Designing a minibinder for bacterial (d)CMP kinase

This site on bacterial (d)CMP kinase poses a problem of mixed chemistry. Nonpolar patches lie among lysines, arginines and glutamates, beside loops that expose their backbone. A binder has to cover the greasy surface without stranding the polar groups that it takes away from water.

Target sequence: MAKITIFGLAGTGTSSVGKILAAKLGYTFLSSGMLFRKMAQENDMSLQDFEKLTNQDPQYDKKLDREIKNFGEKNDNFVVESRLAWHFIPDSIKIKLECDFETRVKRVAARDKISFEEAREHTEFREKMIAERYRKYYGITDFTDEKFDLVIDTANIDVEAVVGKIEKVVVI

Starting binder, 63 residues: SLEEEAEKFFEELFADDYADGISKEEMKKILKKNPEALKNMLKFYFGLSDEEAEAFVEYFLSQ

A model of the two together, with the target as the first chain:
């Protein structure tokens, strides 16, 4: 039985790794993106309109984080993929995925079907804004490898091998 | 409709953010081996009863 959290910047493969890992373990998979979509629906808003609303109001980001914290306290046998789940679920096995910037941008470009240059600009902007938001709201600035139980570079390794590395660490 | 929402859920579940991710068919095989996880995800995301989620799982397994 395990509580597993996966952290990684955009383009490191956190969603795909998390989904496959959870499915192989028979665990519940939860992502911040899925929770955000659910929250938009609960507020009768399109995802686009909800993004505009939440960019100006920190209460929704904080609500999402509280839901992740509560989920982690009340449940077991899960994989949660979100930027701060490792912080809010401190008894989880904390996985960090990392990857060089160029490779992350290439993956984002392919996923979003945009040019490399567009993906670079979007990635730089999002990462700056997200880091500043977490510093401002929670005082969180330390994402060093020492905070995590396992750190995996995903640049030159396929998703099945990444999942396999995580499975070796997880006590079932 | 519930069918339309289920299609959107599966589309998001099968979305890939890894250039060399696994195929949709391989993900289906993994999920078919672990139907309780799928049931729990459906209950969480759609607020389904046990009976409703089980029916969706049975449908998924029959494909």
């Amino acid at each position: 039985m395990a509580k597993i959290t996966i952290f990684g910047l955009a383009g490191t493969g956190t969603s795909s790794v998390g989904k496959i890992l959870a499915a192989k373990l028979g665990y519940t998979f939860l992502s911040s993106g899925m929770l955000f979509r659910k929250m938009a629906q609960e507020n009768d808003m399109s995802l686009q309109d909800f993004e505009k609303l939440t960019n100006q109001d920190p209460q929704y980001d904080k609500k999402l984080d509280r839901e992740i914290k509560n989920f982690g306290e009340k449940n077991d046998n899960f994989v949660v993929e979100s930027r701060l789940a490792w912080h809010f679920i401190p008894d989880s096995i904390k996985i960090k995925l990392e990857c060089d910037f160029e490779t992350r941008v290439k993956r984002v470009a392919a996923r979003d079907k945009i040019s490399f240059e567009e993906a670079r600009e979007h990635t730089e902007f999002r990462e700056k804004m997200i880091a500043e938001r977490y510093r401002k709201y929670y005082g969180i600035t330390d994402f060093t490898d020492e905070k995590f139980d396992l750190v995996i570079d995903t640049a030159n390794i396929d998703v099945e091998a990444v999942v396999g590395k995580i499975e070796k660490v997880v006590v079932i | 409709s519930l069918e339309e929402e289920a299609e959107k859920f599966f589309e998001e579940l099968f979305a890939d953010d890894y250039a060399d991710g696994i195929s949709k068919e391989e993900m289906k095989k993994i999920l078919k081996k672990n139907p309780e996880a799928l049931k729990n995800m459906l209950k969480f995301y759609f607020g389904l009863s046990d009976e409703e989620a089980e029916a969706f799982v049975e449908y998924f397994l029959s494909q």

Every structure here is computed, and each effect reflects how a modelled interface is rated rather than any measurement. Substitutions are always in the binder. Each round is compared with the parent, meaning the leading design at that point.

1. What does A37G do in helix 3, where the alanine rests against target G26? Predicted affinity increases greatly, and this design becomes the parent. G37 forms a backbone-to-backbone hydrogen bond with target G26, although binder L13 and N34 lose hydrogen bonds. Removing the methyl group probably lets the main chains approach closely enough to pair.

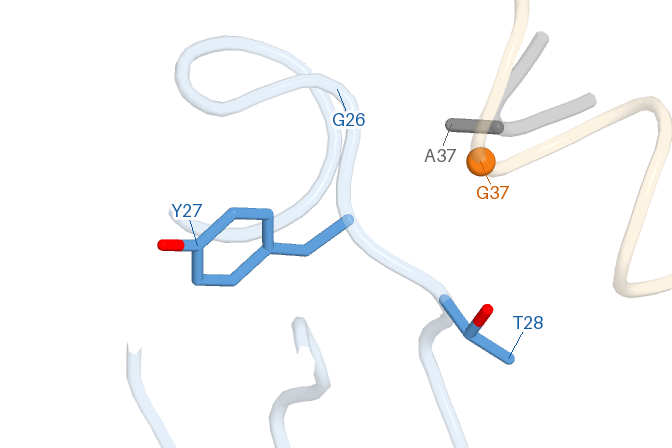
A37G near target G26, Y27 and T28, with the old side chain gray, the new one orange and target residues blue. Only one of the repeated predictions is pictured each time, with dashes for its possible hydrogen bonds; only those that persist from model to model count as bonds in the text.

2. What happens with G37A and Y45F together? The glycine bonds to target G26, and the tyrosine lies against target M34 and K38. Computed binding goes down sharply, and the variant cannot be placed reliably on the target. Restoring the methyl group undoes round 1 and could account for much of this, so the value of the tyrosine hydroxyl remains open.

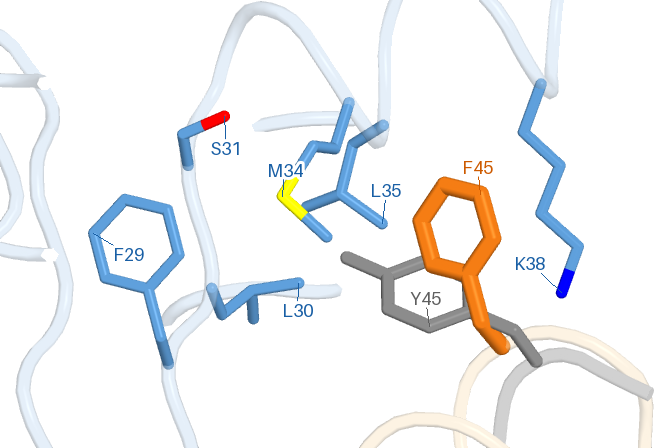
Y45F among target L30, M34, L35 and K38.

3. How does Y45L fare alone, replacing the ring that meets target M34 and K38? Predicted affinity decreases. Leucine keeps those neighbors and adds target L30, but contacts shift elsewhere, and binder E12 loses its backbone hydrogen bond to target K19. A flat ring may suit the long methionine and lysine side chains better than a branched group does.

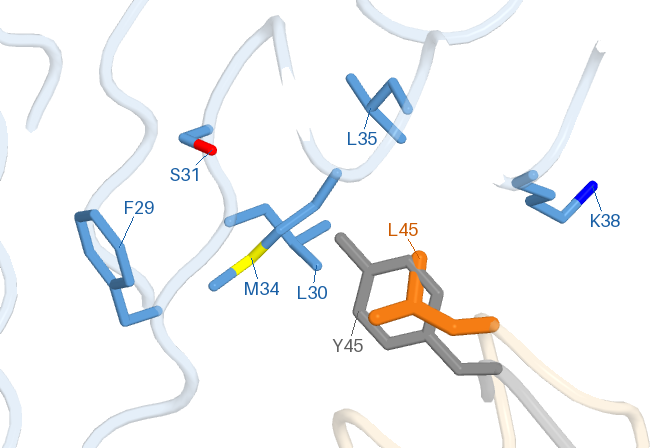
Y45L with target L30, M34 and K38.

4. What follows from L13Y with I30L? Binder L13 only grazes target K19, while I30 sits against target A23 and K24. There is a large decrease in predicted affinity. Y13 contacts and hydrogen-bonds to target K19, but L30 no longer reaches target K24, and the bond between binder G37 and target G26 disappears. Either substitution might have displaced the binder from that close backbone pairing.

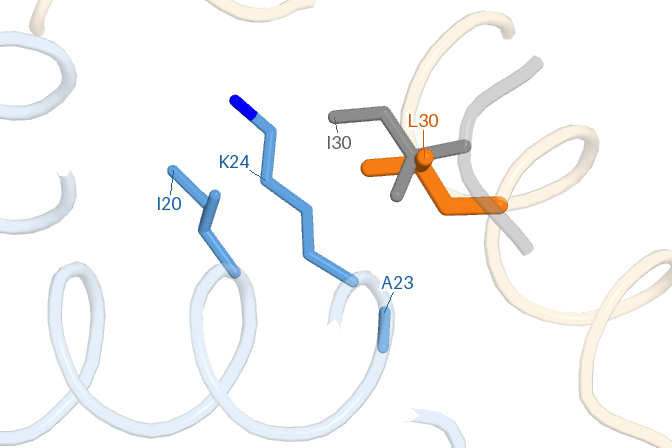
I30L beside target I20, A23 and K24.

5. How does the binder's first loop respond to D16P and I22M? D16 hydrogen-bonds to target S16, and I22 contacts target I20 and E160. Computed binding goes down steeply. Both new residues merely brush the target, and binder I30 and L31 leave target A23. Proline may distort the loop, or flexible methionine may fit less snugly than isoleucine; this pair cannot separate the two.

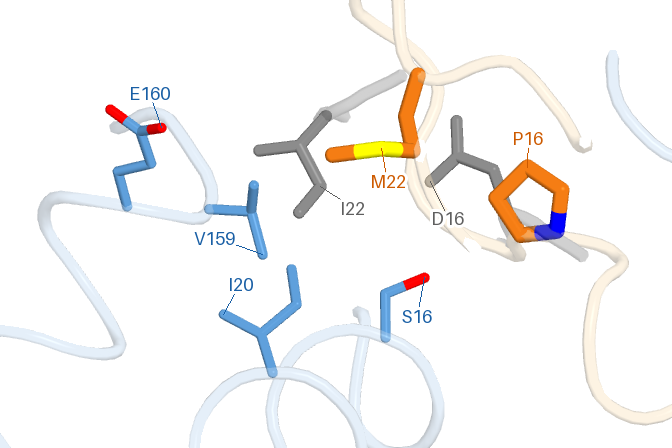
I22M and D16P near target S16, I20, V159 and E160.

6. What is the effect of E12F in helix 1? The glutamate forms a salt bridge with target R37 and a backbone hydrogen bond to target K19. Predicted affinity decreases greatly. Phenylalanine reaches target M34 but keeps neither polar interaction. The added nonpolar contact appears to be a poor trade for a negative charge beside an arginine.

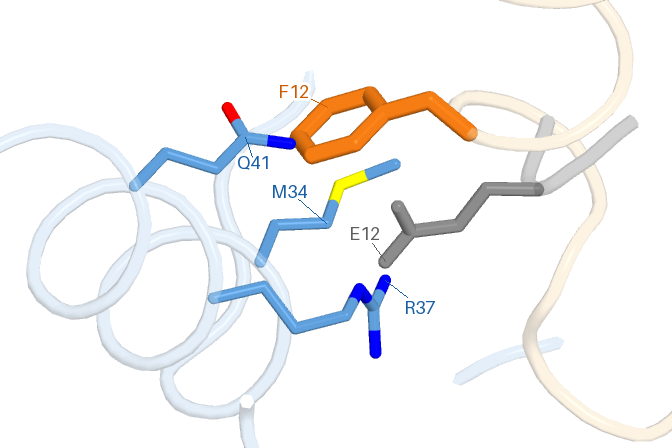
E12F near target M34, R37 and Q41, with the old binder overlaid on the new pose.

7. What comes of E36Q with F44Y? E36 lightly touches target G26, and F44 nestles among target L30, L35, K38 and F71. Computed binding goes up, and both substitutions pass into the new parent. Y44 retains the ring's contacts and adds a hydrogen bond to target E67, while Q36 stays peripheral. A hydroxyl meeting a carboxylate at the edge of a greasy patch is a plausible cause, though neither substitution is tested alone.

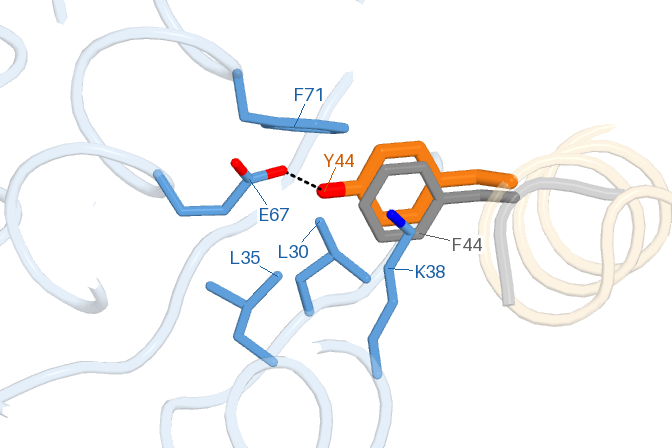
F44Y among target L30, L35, K38, E67 and F71.

8. How does Y45L behave next to Y44, now that Y45 touches target M34, R37 and K38? Predicted affinity decreases again, this time by a large margin. Leucine gains target L30 but gives up target R37, and binder E12 once more loses its bond to target K19. The ring probably helps seat the binder in a way that leucine cannot in either background.

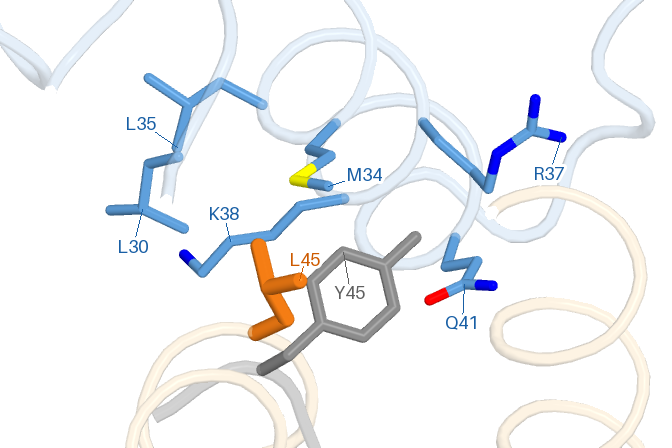
Y45L with target L30, M34, R37 and K38.

9. What do Y18H and F46L bring? Y18 lies among target G13, V17, R107, T154, D158 and V159 and hydrogen-bonds to the backbone of target T154 and I157, whereas F46 skims target Q41. Computed binding goes down. H18 finds no lasting partner, neighboring D16 and D17 lose hydrogen bonds, and L46 remains marginal. Histidine is probably too short and polar to replace this tyrosine, though F46L may contribute.

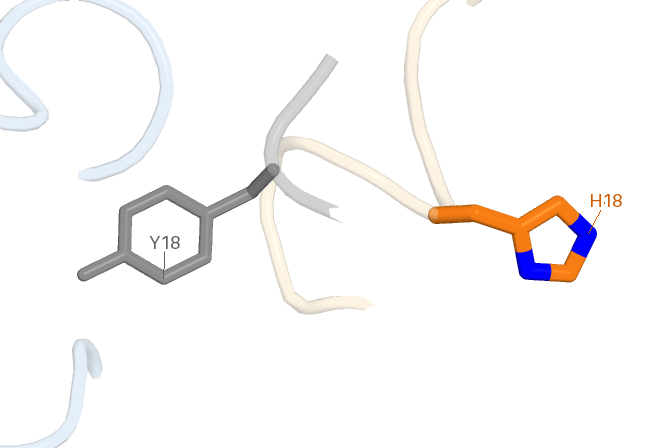
Y18H, with the old binder overlaid on the new pose and no target residue near enough to draw.

10. What about E12L, an aliphatic replacement for the glutamate that engages target K19 and R37? The result is a large drop in computed binding. Leucine touches target M34 and R37, but both the salt bridge and the backbone bond are gone, and binder D17 loses a hydrogen bond to target S16. As with phenylalanine, nonpolar contact seems unable to make up for the charge.

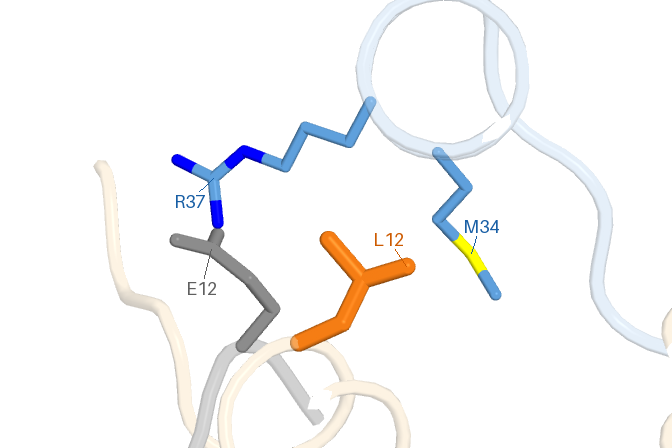
E12L beside target M34 and R37.

11. How do I22V and I30L compare with the isoleucines, which meet target I20 and E160, and target A23 and K24, respectively? Predicted affinity decreases. The new residues keep the same partners, so the contacts do not explain the result. Small differences in volume or branching may matter at one or both positions.

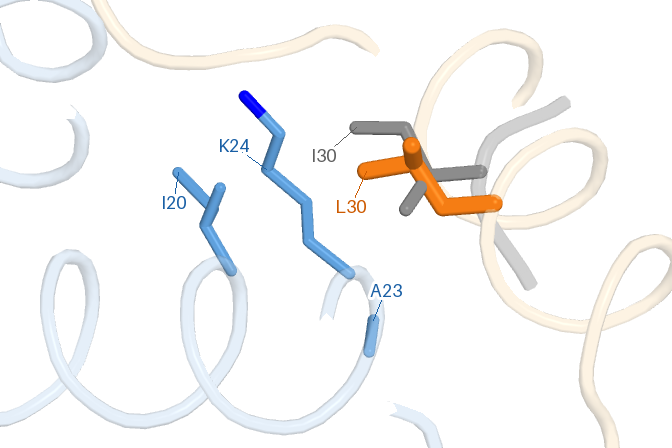
I30L against target I20, A23 and K24.

12. What happens when L13F accompanies I22V? L13 is at the fringe of target K19, and I22 spans target I20 and E160. Computed binding goes down a long way. F13 contacts target K19 and F29 and makes a backbone hydrogen bond to the lysine, but V22 loses target E160 and binder Y18 loses target R107. As in round 4, a ring at 13 may shift the binder, although it is never tried alone.

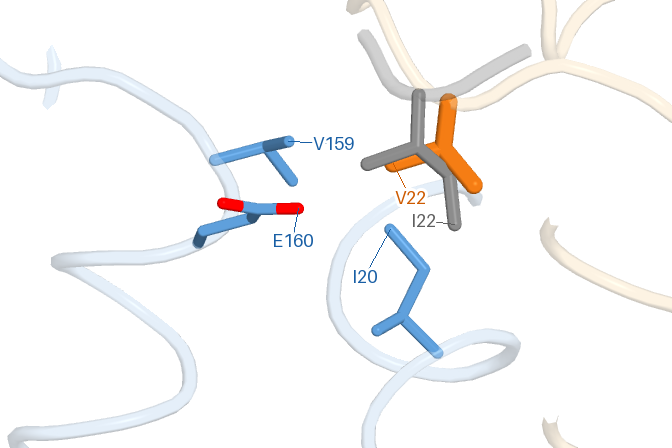
I22V near target I20, V159 and E160.

13. Where do F9M and Y44L lead? F9 leans on target M34, while Y44 covers the patch around target L30 and F71 and bonds to target E67. Predicted affinity decreases sharply, and the modelled arrangement is too uncertain to read. Each substitution removes a ring, and leucine has no hydroxyl to offer the glutamate, so either could be responsible.

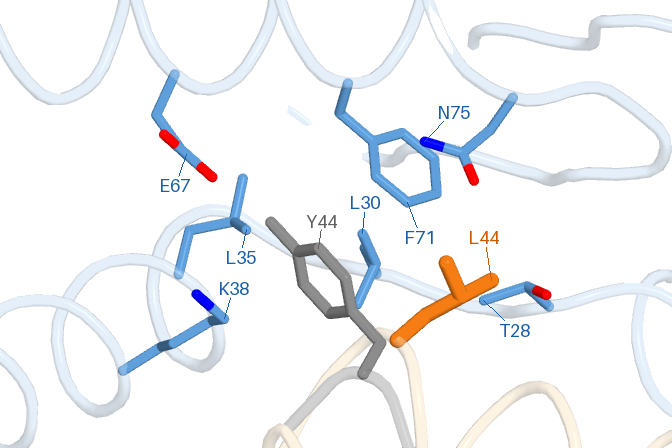
Y44L near target L30, L35, K38, E67 and F71, with the variant overlaid on the earlier design's pose.

14. What do L13I and N40V do, given that L13 scarcely meets target K19 and N40 scarcely meets target T28? Computed binding goes down heavily, with no dependable placement of the binder. Such faint contacts do not explain this. Both new residues branch at the beta carbon, which suits helices less well and might disturb the binder's own shape.

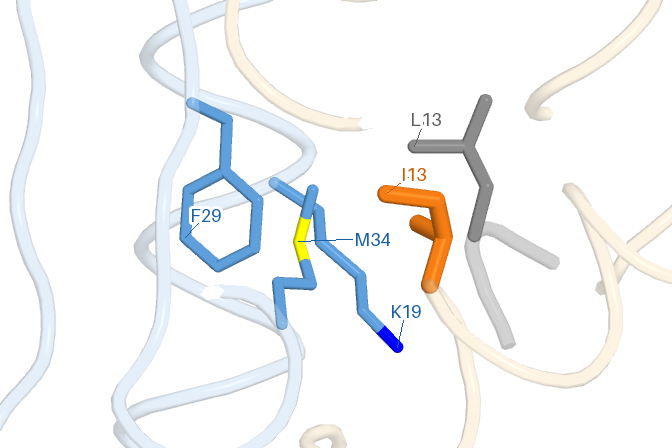
L13I near target K19, F29 and M34, with the variant overlaid on the earlier design's pose.

15. What changes with E5I and F46V, at two positions that just reach target Q41? A large decrease in predicted affinity follows. Neither new residue holds a consistent contact with the target, but so little is lost that the contacts leave the cause unclear. Beta-branched residues in helices, or altered packing within the binder, are possibilities.

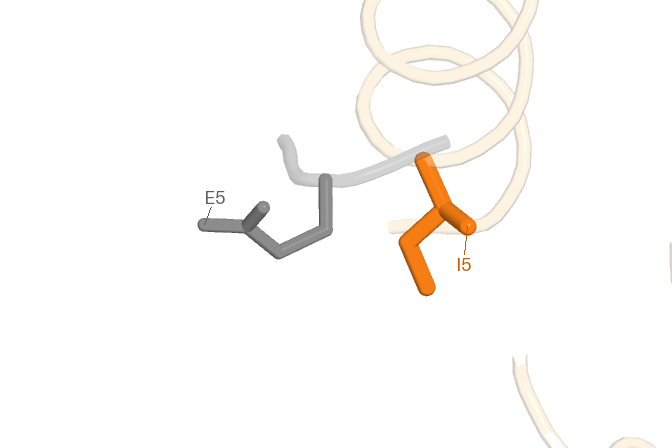
E5I, with the old binder overlaid on the new pose and no target residue within drawing range.

16. What does N34D do in the loop before helix 3, where the asparagine lies against target G26? Predicted affinity decreases greatly, and no trustworthy complex emerges. Aspartate is nearly the same size, so chemistry is the likelier cause. It exchanges a hydrogen-bond donor for a negative charge, which backbone carbonyls on the target could repel.

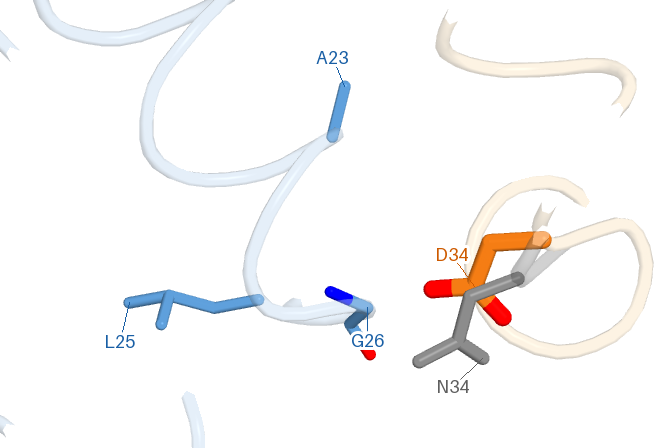
N34D near target A23, L25 and G26, with the variant overlaid on the earlier design's pose.

17. How does D16F fare in place of the aspartate that hydrogen-bonds to target S16? Computed binding stays about level, and the parent is kept. Phenylalanine rests on target S16 and I20, while binder D17 loses its contact with target G13 and its bond to the backbone of target S15. The new nonpolar contact may roughly offset these losses and the missing aspartate bond.

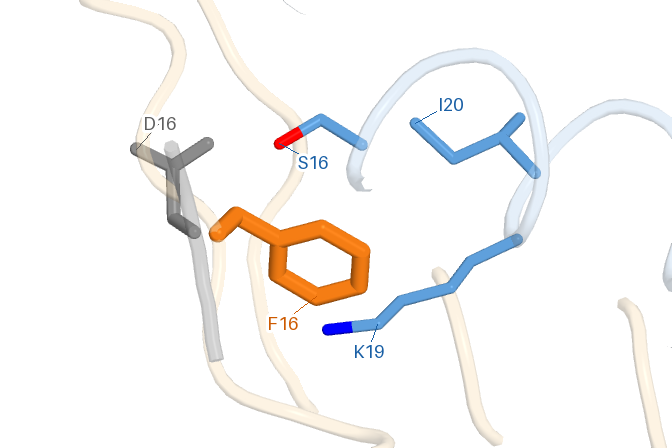
D16F beside target S16, K19 and I20.

18. What results from E12Q with L31E? E12 pairs with target R37 and bonds to target K19, and L31 touches target A23. Computed binding goes down by a large amount. Q12 only brushes its former partners, while E31 stays against target A23. The lost salt bridge fits rounds 6 and 10, but a charge placed on a nonpolar surface could also be costly.

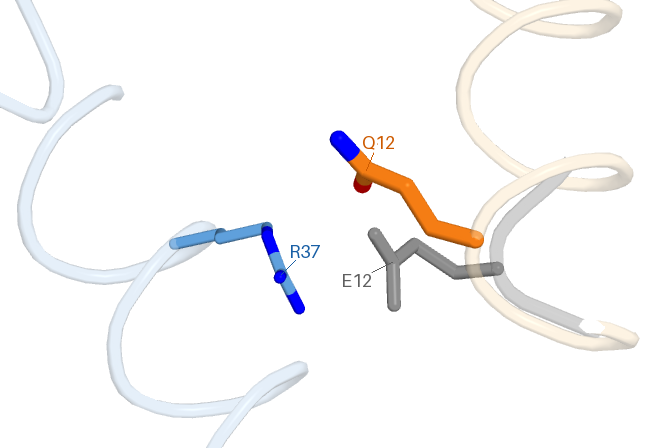
E12Q with target R37.

The best design overall comes from round 7. It carries E36Q, A37G and F44Y, with a confidently modelled interface and a predicted affinity far above that of the starting binder.

Final binder: SLEEEAEKFFEELFADDYADGISKEEMKKILKKNPQGLKNMLKYYFGLSDEEAEAFVEYFLSQ

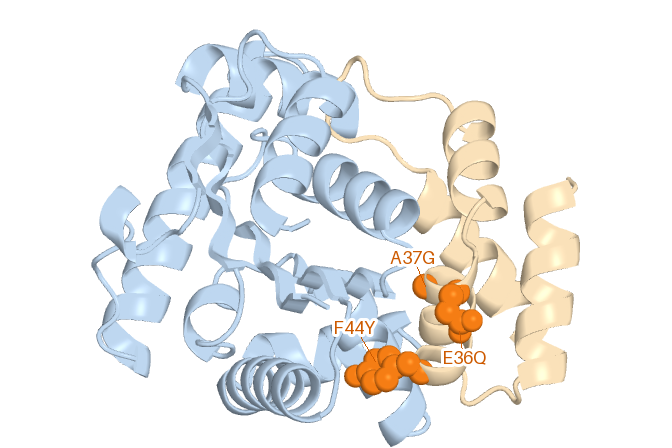
The final complex, with the target pale blue, the binder pale orange and side chains that differ from the start as orange spheres.

What does this target want from a binder? The predictions favor glycine at binder position 37, allowing backbone pairing with target G26, and neutral asparagine over aspartate at 34. They favor glutamate at 12, opposite target R37. They also favor tyrosine at 45 along target M34, R37 and K38 and, on evidence from paired substitutions, tyrosine at 44, covering the patch around target L30 and F71 while reaching target E67.

In the binder's first loop, the modelled interface rests on Y18, which combines ring contacts with hydrogen bonds to the target backbone, and on D17, which bonds to target S15 and S16 but is never varied. Position 16 accepts either aspartate or phenylalanine. Nonpolar I22, M27, I30 and L31 cover the target helix from K19 to K24, with the isoleucines tentatively preferred at 22 and 30.

The predictions argue against a methyl group at 37, a negative charge at 34, leucine at 45 and an uncharged residue at 12. Paired substitutions also suggest caution with rings at 13 and with new beta-branched residues in the helices, even at positions that hardly meet the target.